A minibinder against a TetR family regulator, one replacement at a time

The starting design is a helical minibinder of 86 residues that lays its first two helices against a mostly helical surface of its target, a TetR family transcriptional regulator from Nocardioidaceae. Every structure here, and every gain, loss or tie, is computed rather than measured.

Target sequence: MGSGRPETTTRQRILDAAVEMTTETGWASVTMSRIAERCGVSRQTVYNDIGAKPALAKSLILRELEQFLAVVSAAFDQEDDFLPAIRQATYAVLDRAQDNKLLHAVVSATHGADTELLPYLTSHSEGLLGYATEIIHEHIERFDHGLSDHQADVAIETVVRVVLSHVMQPTKSPDETADDIAWLLSRVLA

Starting binder: MFKQAKIVLRRAAKFGLSPEIRRRLHRFFFNVLQPMPDEEADEFFRRFKKRMEAAGDDFGEKNEQIQREVLAEFGIDYEDFVAEYQ

Predicted complex (target, then binder):
């Protein structure tokens, strides 16, 4: 994202406020009225721009997914070789995940307090994963990786699922995880 | 949910889009998915797919025009849409 963007839309301000409020007081306490108050707009404006709280959760999750996929795309675009590209994309996702306020709120919800974000994720997880996988598949097509279409699908899905596991419950640093995934893929390609 | 969007992504990948066009198109697709109910989004992408196929090799040049045309079929002005979702 460019540092020179001069303005944020009302919709984006509403989404930003929702993330901030979720971080401060938890998702359960977020209401359309409280968002309207924080943003200095009417409750009707919030409903017109976003909808009700389930639609808000959807918008937040999709905005975050888009932003994660944007860093993946950038990593692939800057690398000429397949394994370095995978390493960089993995690193970028995990690095972004470390300080992500919404992701931390989602993880905290699995421990009891905030169920509306979690139901959206669990009921739509296959679709979200499939959409992400298709975007990544497009990026790898420009590389001479030597995999058949089926092998590429298997490799992508496997890497995406392993990365997602570390996003949710990291066991080592982003650098270590990215190195390990790149090494594993190097064995698949050999 | 996401069914038609995934099909469109797979087919668009075959056109060898420049990184800039690809990035803008992917952002556009997310901006469609956010506000639309699942059934409406599926119909949007089904119509987008048809126009993409009809454009063939010209899709890279025509993708913005196709965005405008399909949004218009749903009563959505392109400039308003882009301004709303950046």
């Amino acid at each position: 994202m460019g540092s020179g963007r001069p303005e944020t839309t009302t919709r984006q301000r509403i989404l930003d406020a929702a993330v901030e409020m979720t971080t401060e007081t938890g998702w359960a306490s977020v209401t359309m009225s409280r968002i309207a108050e924080r943003c200095g707009v009417s409750r009707q404006t919030v409903y017109n721009d976003i909808g009700a709280k389930p639609a808000l959760a959807k918008s937040l999750i999709l905005r975050e997914l888009e932003q994660f996929l944007a860093v993946v795309s950038a990593a692939f675009d800057q690398e000429d070789d397949f394994l370095p590209a995978i390493r960089q994309a993995t690193y970028a996702v995990l690095d972004r995940a470390q300080d992500n306020k919404l992701l931390h709120a989602v993880v905290s919800a699995t421990h009891g307090a905030d169920t509306e974000l979690l139901p959206y994720l669990t009921s739509h997880s296959e679709g979200l994963l499939g959409y992400a996988t298709e975007i990544i598949h497009e990026h790898i097509e420009r590389f001479d990786h030597g995999l058949s279409d089926h092998q590429a699908d298997v490799a992508i899905e496997t890497v995406v699922r392993v990365v997602l596991s570390h996003v949710m419950q990291p066991t080592k640093s982003p650098d270590e995880t990215a190195d390990d995934i790149a090494w594993l893929l190097s064995r698949v390609l050999a | 949910m996401f069914k038609q969007a995934k099909i469109v992504l797979r087919r668009a990948a075959k056109f060898g889009l420049s990184p800039e066009i690809r990035r803008r198109l992917h952002r556009f697709f997310f901006n469609v998915l956010q506000p639309m109910p699942d059934e409406e989004a599926d119909e949007f992408f089904r119509r987008f797919k048809k126009r993409m196929e009809a454009a063939g090799d010209d899709f890279g040049e025509k993708n913005e025009q196709i965005q405008r045309e399909v949004l218009a079929e749903f009563g959505i002005d392109y400039e308003d849409f882009v301004a709303e979702y950046q």

On binder helix 1, F2, A5, K6 and L9 surround target Y131, while R10 and K14 form salt bridges with target E134 and E141. On helix 2, R22 and R27 pair with target D77 and E66, H26 hydrogen bonds to target E138, and F30 rests among target L65, E66, L69, Y131 and I135. The binder's backbone at L33 and M36 hydrogen bonds to target K58, and its C-terminal end lies by target R11. Each round makes a replacement in the baseline, the best design so far.

Round 1 makes R22->L in binder helix 2, where the arginine pairs with target D77 and leans on target E138 and H139. Once it is made, the predicted interaction is severely undermined, and the baseline stays. The variant cannot be placed reliably on the target. Leucine is shorter and uncharged, so losing the salt bridge is a likely cause.

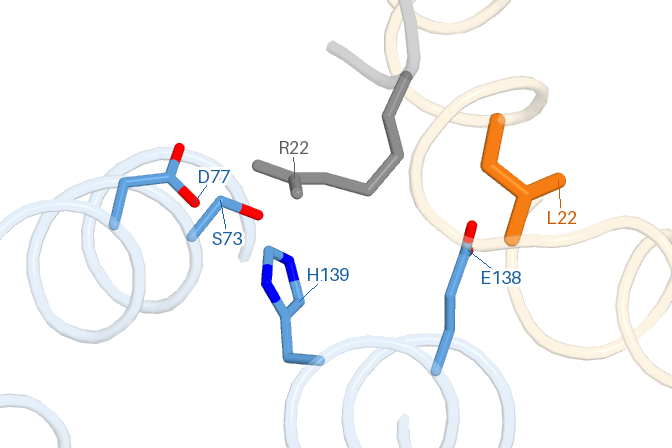
R22->L laid onto the baseline pose, with the old side chain in gray, the new one in orange, and target S73, D77, E138 and H139 in blue. Here and below, any dashes link polar atoms that lie close in one sampled model; some don't hold up in repeat predictions, and the text doesn't count them.

Round 2 makes A5->Y in helix 1, where the alanine's methyl group sits against target Y131. Benchmarked against the baseline, the variant ranks far lower for predicted binding and is dropped. No dependable pose emerges. Alanine lets helices approach closely, and there is probably no room for an aromatic ring.

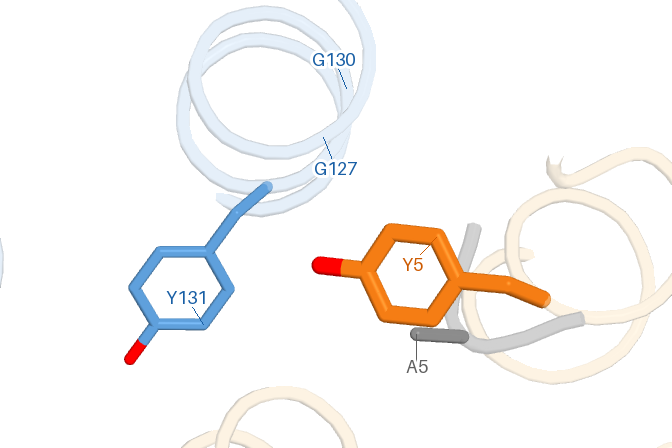
A5->Y beside target G127, G130 and Y131.

Round 3 tries D38->P at the start of helix 3, where the aspartate only grazes target K58 and H124. In the prediction, this appears to compromise binding, so D38 stays. The variant's placement is uncertain. Proline removes a negative charge near the target lysine and restricts the backbone, and either could matter.

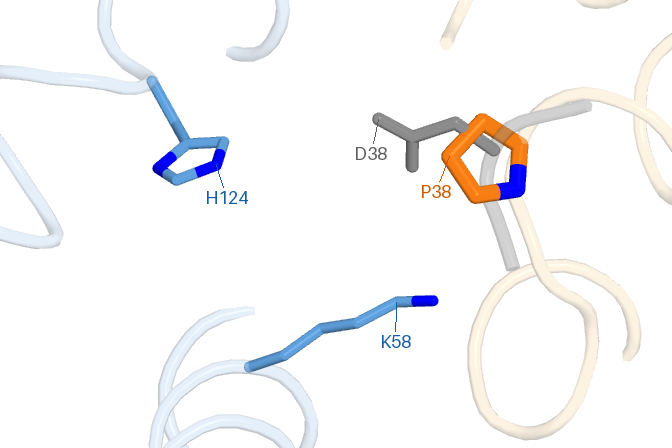
D38->P near target K58 and H124.

Round 4 makes L9->F in helix 1, at a leucine nestled against target Y131, E134 and I135. With this replacement, the modelled interaction weakens, and the leucine is retained. There is no trustworthy pose to inspect. Both residues are hydrophobic, which suggests that the larger, flat ring is the wrong shape for the space.

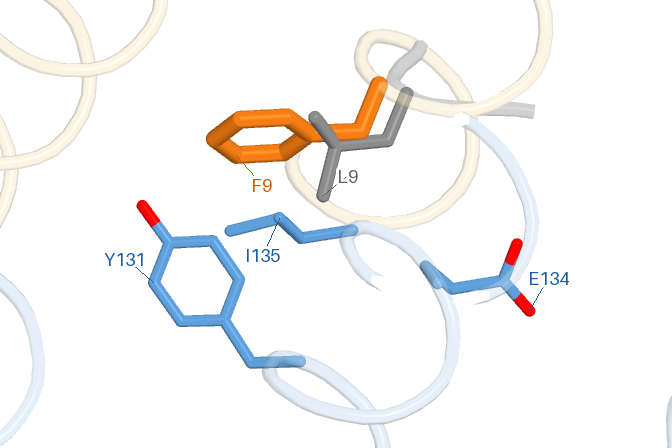
L9->F with target Y131, E134 and I135.

Round 5 makes L17->A in the loop between the first two helices, where the leucine just brushes target E138. The variant ranks far below the baseline for predicted binding and is set aside. It has no settled pose, and so faint a contact does not explain the loss. The leucine may instead help hold the binder's own helices in position.

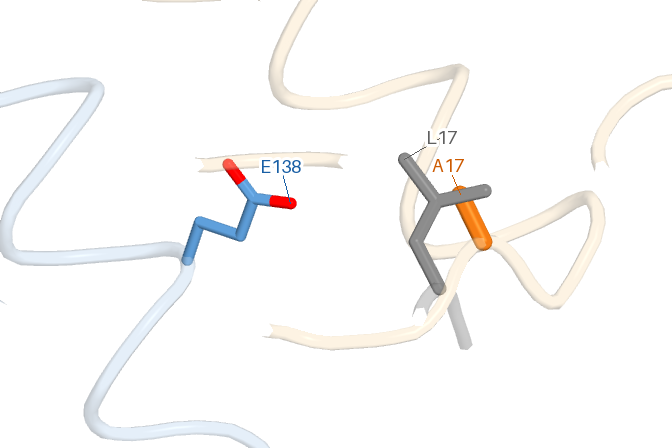
L17->A laid onto the baseline pose, near target E138.

Round 6 tries L33->V in helix 2. This leucine touches target Y131, and its backbone hydrogen bonds to target K58. By the computed estimate, the replacement badly compromises binding, and L33 remains. No reliable pose is found. Valine has a shorter reach and suits helices less well, so it could disturb both the side-chain contact and the backbone bond.

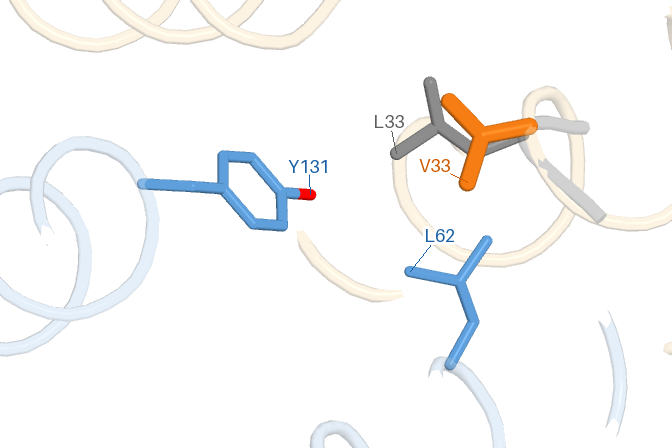
L33->V beside target L62 and Y131.

Round 7 makes P35->T at the end of helix 2, where the proline has no consistent contact with the target. Once it is made, the predicted interaction is strengthened, and the variant becomes the baseline. T35 only skims target R11, but binder Q34 trades its hydrogen bond with target R11 for one with target E66, and binder Y85 gains one with target R11. Removing the rigid proline may let nearby residues settle differently.

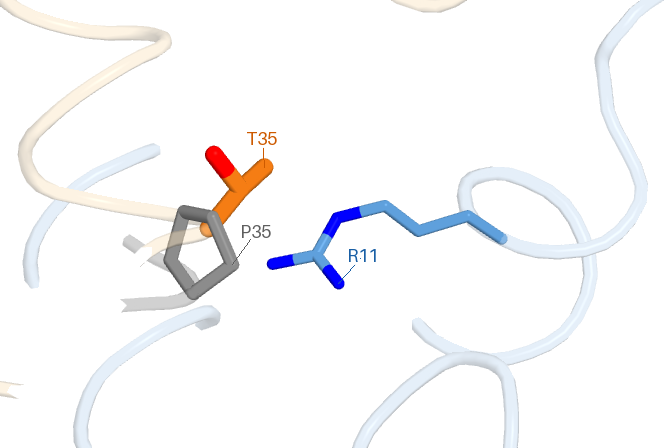
P35->T near target R11.

Round 8 makes Y85->S in helix 5, where the tyrosine lies against target R11 and hydrogen bonds to it. Against the baseline, the variant ranks about equally for predicted binding, and Y85 is kept. The serine makes no lasting contact, which suggests that the tyrosine's contacts contribute little at this stage. A visible hydrogen bond need not be a valuable one.

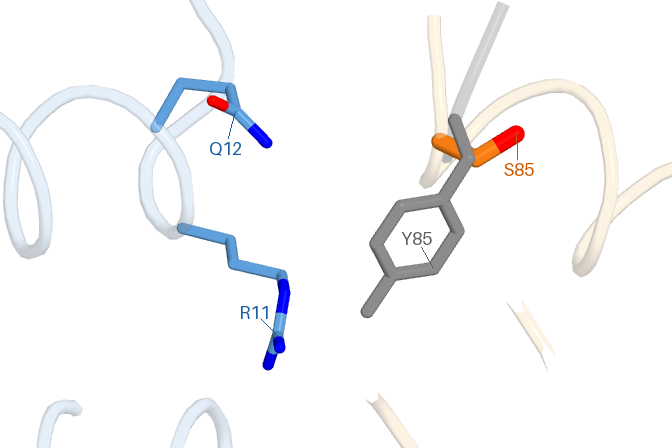
Y85->S with target R11 and Q12.

Round 9 reverses a charge in helix 5 with E84->R, at a glutamate in light contact with target T9 and R11. In the model, this appears to boost binding, and R84 joins the baseline. It forms a salt bridge with target D49 and a hydrogen bond to the backbone of target N48, while binder Y85 loses its hydrogen bond to target R11. The glutamate lies near D49 in the starting design, so the gain plausibly comes from turning repulsion into attraction.

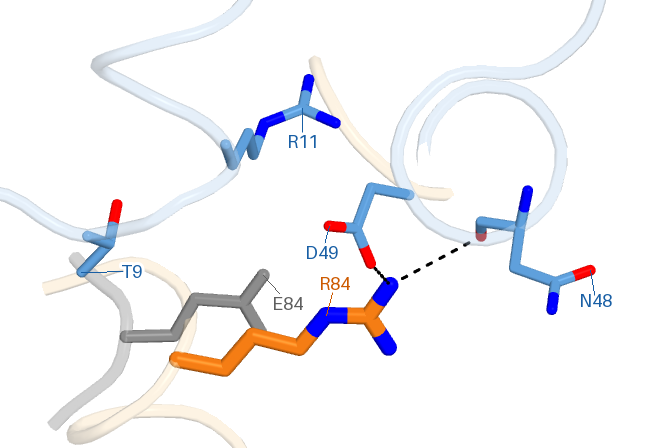
E84->R among target T9, R11, N48 and D49.

Round 10 makes R10->P within helix 1, where the arginine rests on target E134 and forms a salt bridge with it. With proline in place, the computed interaction is greatly undermined, and the baseline holds. P10 merely grazes target E138, and the pose shifts: binder F2 leaves target L62, G127 and L128, while binder K6 pairs with target E126 and binder R11 meets target E134. Proline probably distorts the helix as well as removing the charge.

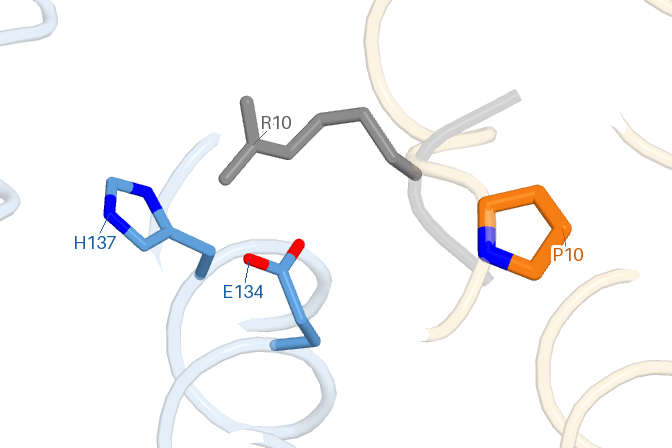
R10->P near target E134 and H137.

Round 11 tries K6->R in helix 1, where the lysine runs along target G130, Y131 and E134. The variant ranks roughly level with the baseline for predicted binding and is not carried forward. Arginine keeps those contacts and adds a salt bridge with target E126. Charged groups give up favorable contact with water when they pair, which may cancel the benefit.

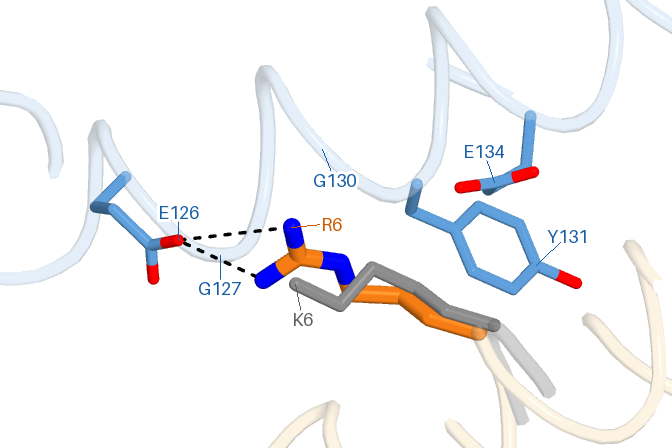
K6->R with target E126, G130, Y131 and E134.

Round 12 makes Q34->S near the end of helix 2, where the glutamine leans on target L62. According to the prediction, this improves binding, and S34 enters the baseline. The serine makes only glancing contact with target R11, K58, S59 and L62. No new bond explains the gain, but a small side chain may fit this corner more easily.

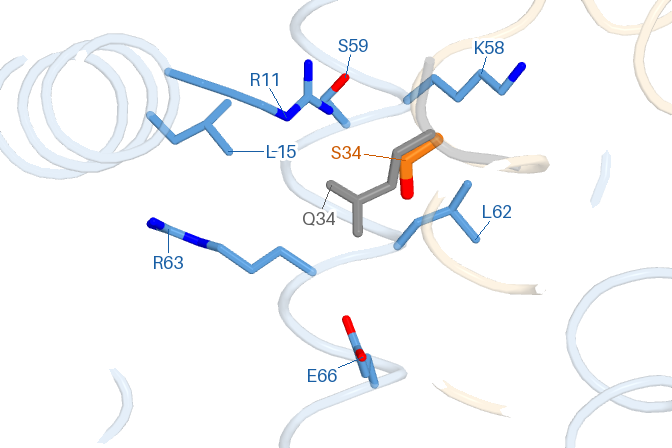
Q34->S among target R11, K58, S59 and L62.

Round 13 makes K6->I, at the lysine that still lies along target G130, Y131 and E134. Once it is made, the predicted interaction weakens, so K6 stays. Isoleucine touches the same residues, but binder R22 loses contact with target H139, binder F30 with target I135, and binder R84 with the backbone of target N48. Since arginine is tolerated, a long, flexible, positive side chain seems to suit this acidic neighborhood better than a branched hydrophobic one.

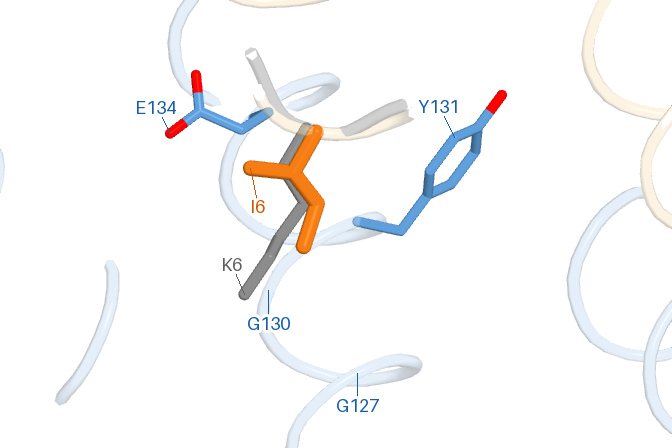
K6->I with target G127, G130, Y131 and E134.

Round 14 makes P37->A in the loop before helix 3, where the proline lightly meets target K58. Benchmarked against the baseline, the variant ranks higher for predicted binding and takes its place. Alanine's contact with the lysine is similarly faint. Elsewhere, the backbone of binder Q86 gains a hydrogen bond to target T9, and binder R84 loses its bond to target N48. The local contacts do not explain the gain, though a less constrained loop may seat more comfortably.

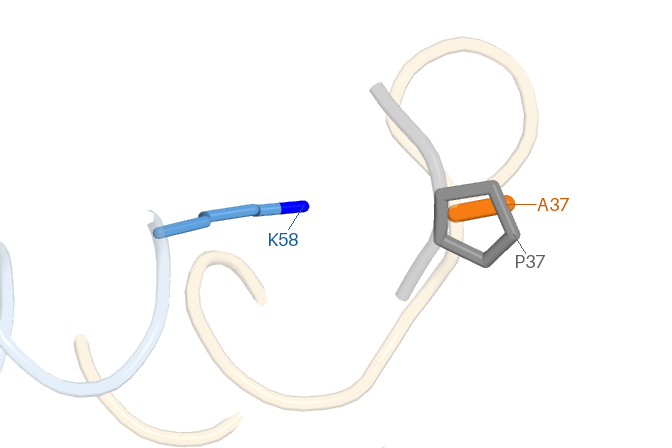
P37->A near target K58.

Round 15 makes S34->Q, restoring glutamine where the serine skims target R11, K58, S59 and L62. In the calculation, this appears to compromise binding severely, and S34 is kept. Q34 leans on target L62 and makes a backbone hydrogen bond with target R11, and binder R84 gains one with target T9. However, binder Y85 loses the contacts it now has with target Q12 and E66. The longer side chain may crowd out the binder's C-terminal end, consistent with the preference for serine in round 12.

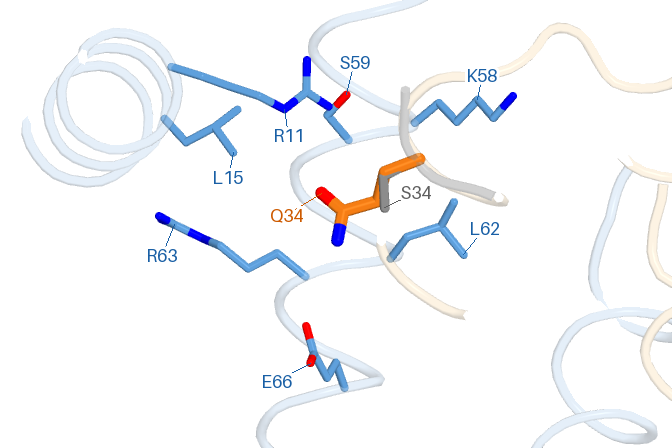
S34->Q among target R11, K58, S59, L62 and E66.

Round 16 tries R22->V, at the arginine that pairs with target D77 and lies across target E138 and H139. With valine there, the modelled interaction is much weaker, and R22 remains. The variant has no convincing pose. Valine and leucine fare alike, suggesting that hydrophobic contact cannot stand in for arginine's reach and charge.

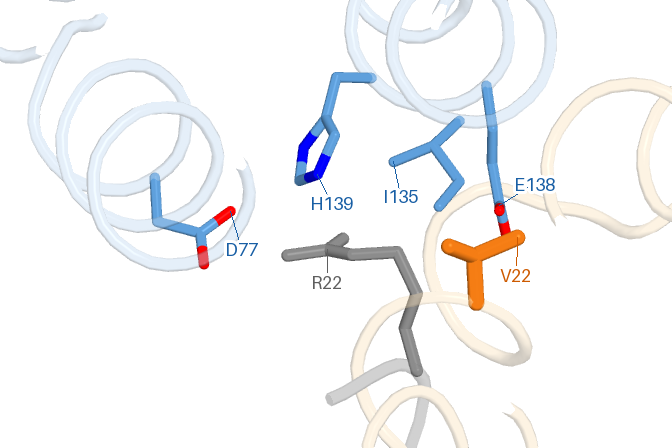
R22->V laid onto the baseline pose, with target D77, I135, E138 and H139.

Round 17 makes D38->N, at an aspartate that in the current baseline forms a salt bridge with target K58. The variant ranks far lower for predicted binding and is dropped. Asparagine still hydrogen bonds to the lysine, but binder Y85 loses its hold on target Q12 and E66. Asparagine is nearly the same size as aspartate, so charge is the likely difference, which also fits the loss with proline.

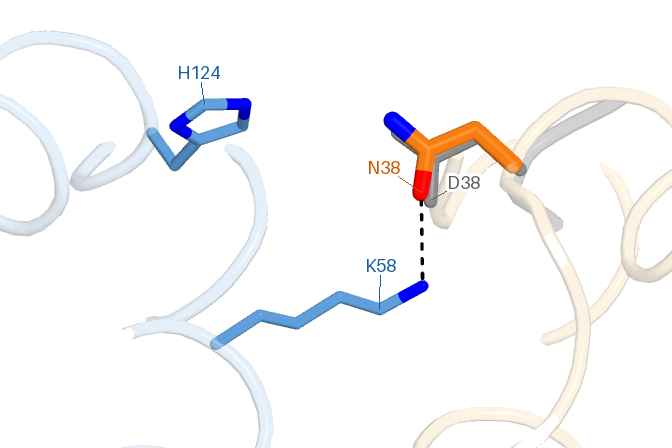
D38->N near target K58 and H124.

Round 18 makes A5->E, at the alanine tucked against target Y131. By the computed estimate, binding suffers greatly, and A5 stays. Glutamate still touches the tyrosine, and binder K14 gains a salt bridge with target D149, but binder F2 leaves target L62 and binder Y85 loses its hydrogen bonds to target Q12 and E66. Together with A5->Y, this points to a lack of space, perhaps compounded by negative charge near an acidic surface.

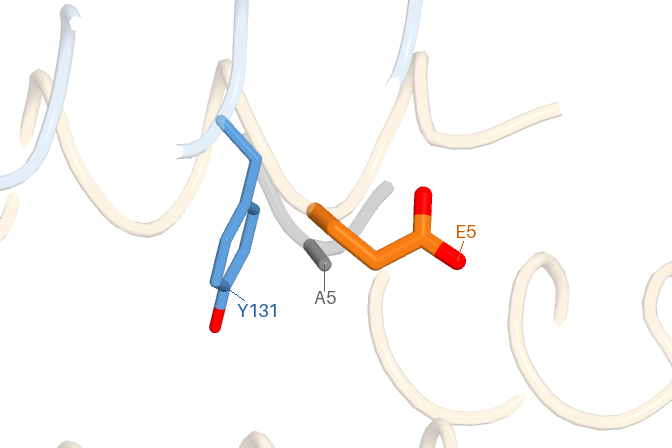
A5->E beside target Y131.

The best design overall is the baseline set in round 14, carrying Q34->S + P35->T + P37->A + E84->R. It ranks far above the start for predicted binding, and its interface is modelled with confidence.

Final binder: MFKQAKIVLRRAAKFGLSPEIRRRLHRFFFNVLSTMADEEADEFFRRFKKRMEAAGDDFGEKNEQIQREVLAEFGIDYEDFVARYQ

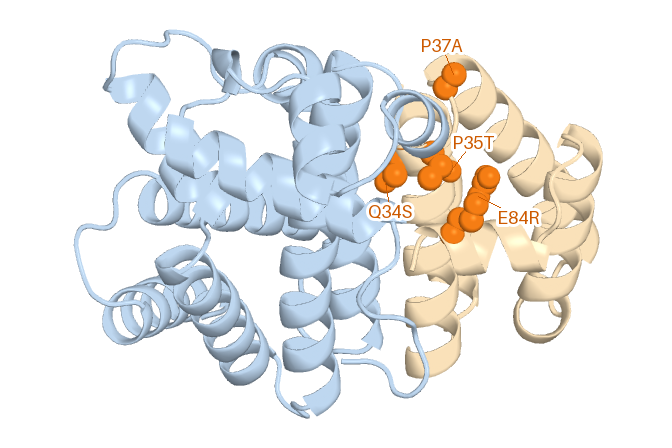
The final complex, with the target in pale blue, the binder in pale orange, and the side chains that differ from the start as orange spheres.

Against this target, the predictions favor a closely fitted hydrophobic center around target Y131 and I135, supplied by binder F2, A5, L9, F30 and L33. Position 5 does best kept small, and leucine is preferred to phenylalanine at 9 and to valine at 33. The case for F2 and F30 rests on their contacts alone, since neither is replaced. Binder L17 is also favored, although it hardly meets the target.

Around that center, the predictions favor complementary charges: binder R22 for target D77, binder R10 for target E134 and D153, and binder D38 for target K58. Lysine or arginine suits position 6. Arginine is preferred to glutamate at 84, although its salt bridge with target D49 is not among the final contacts. Where helix 2 ends, they favor a small serine at 34, with threonine at 35 and alanine at 37 in place of prolines. They weigh against bulk at 5 or 34, aliphatic replacements at 6 or 22, loss of the negative charge at 38, and proline within helix 1.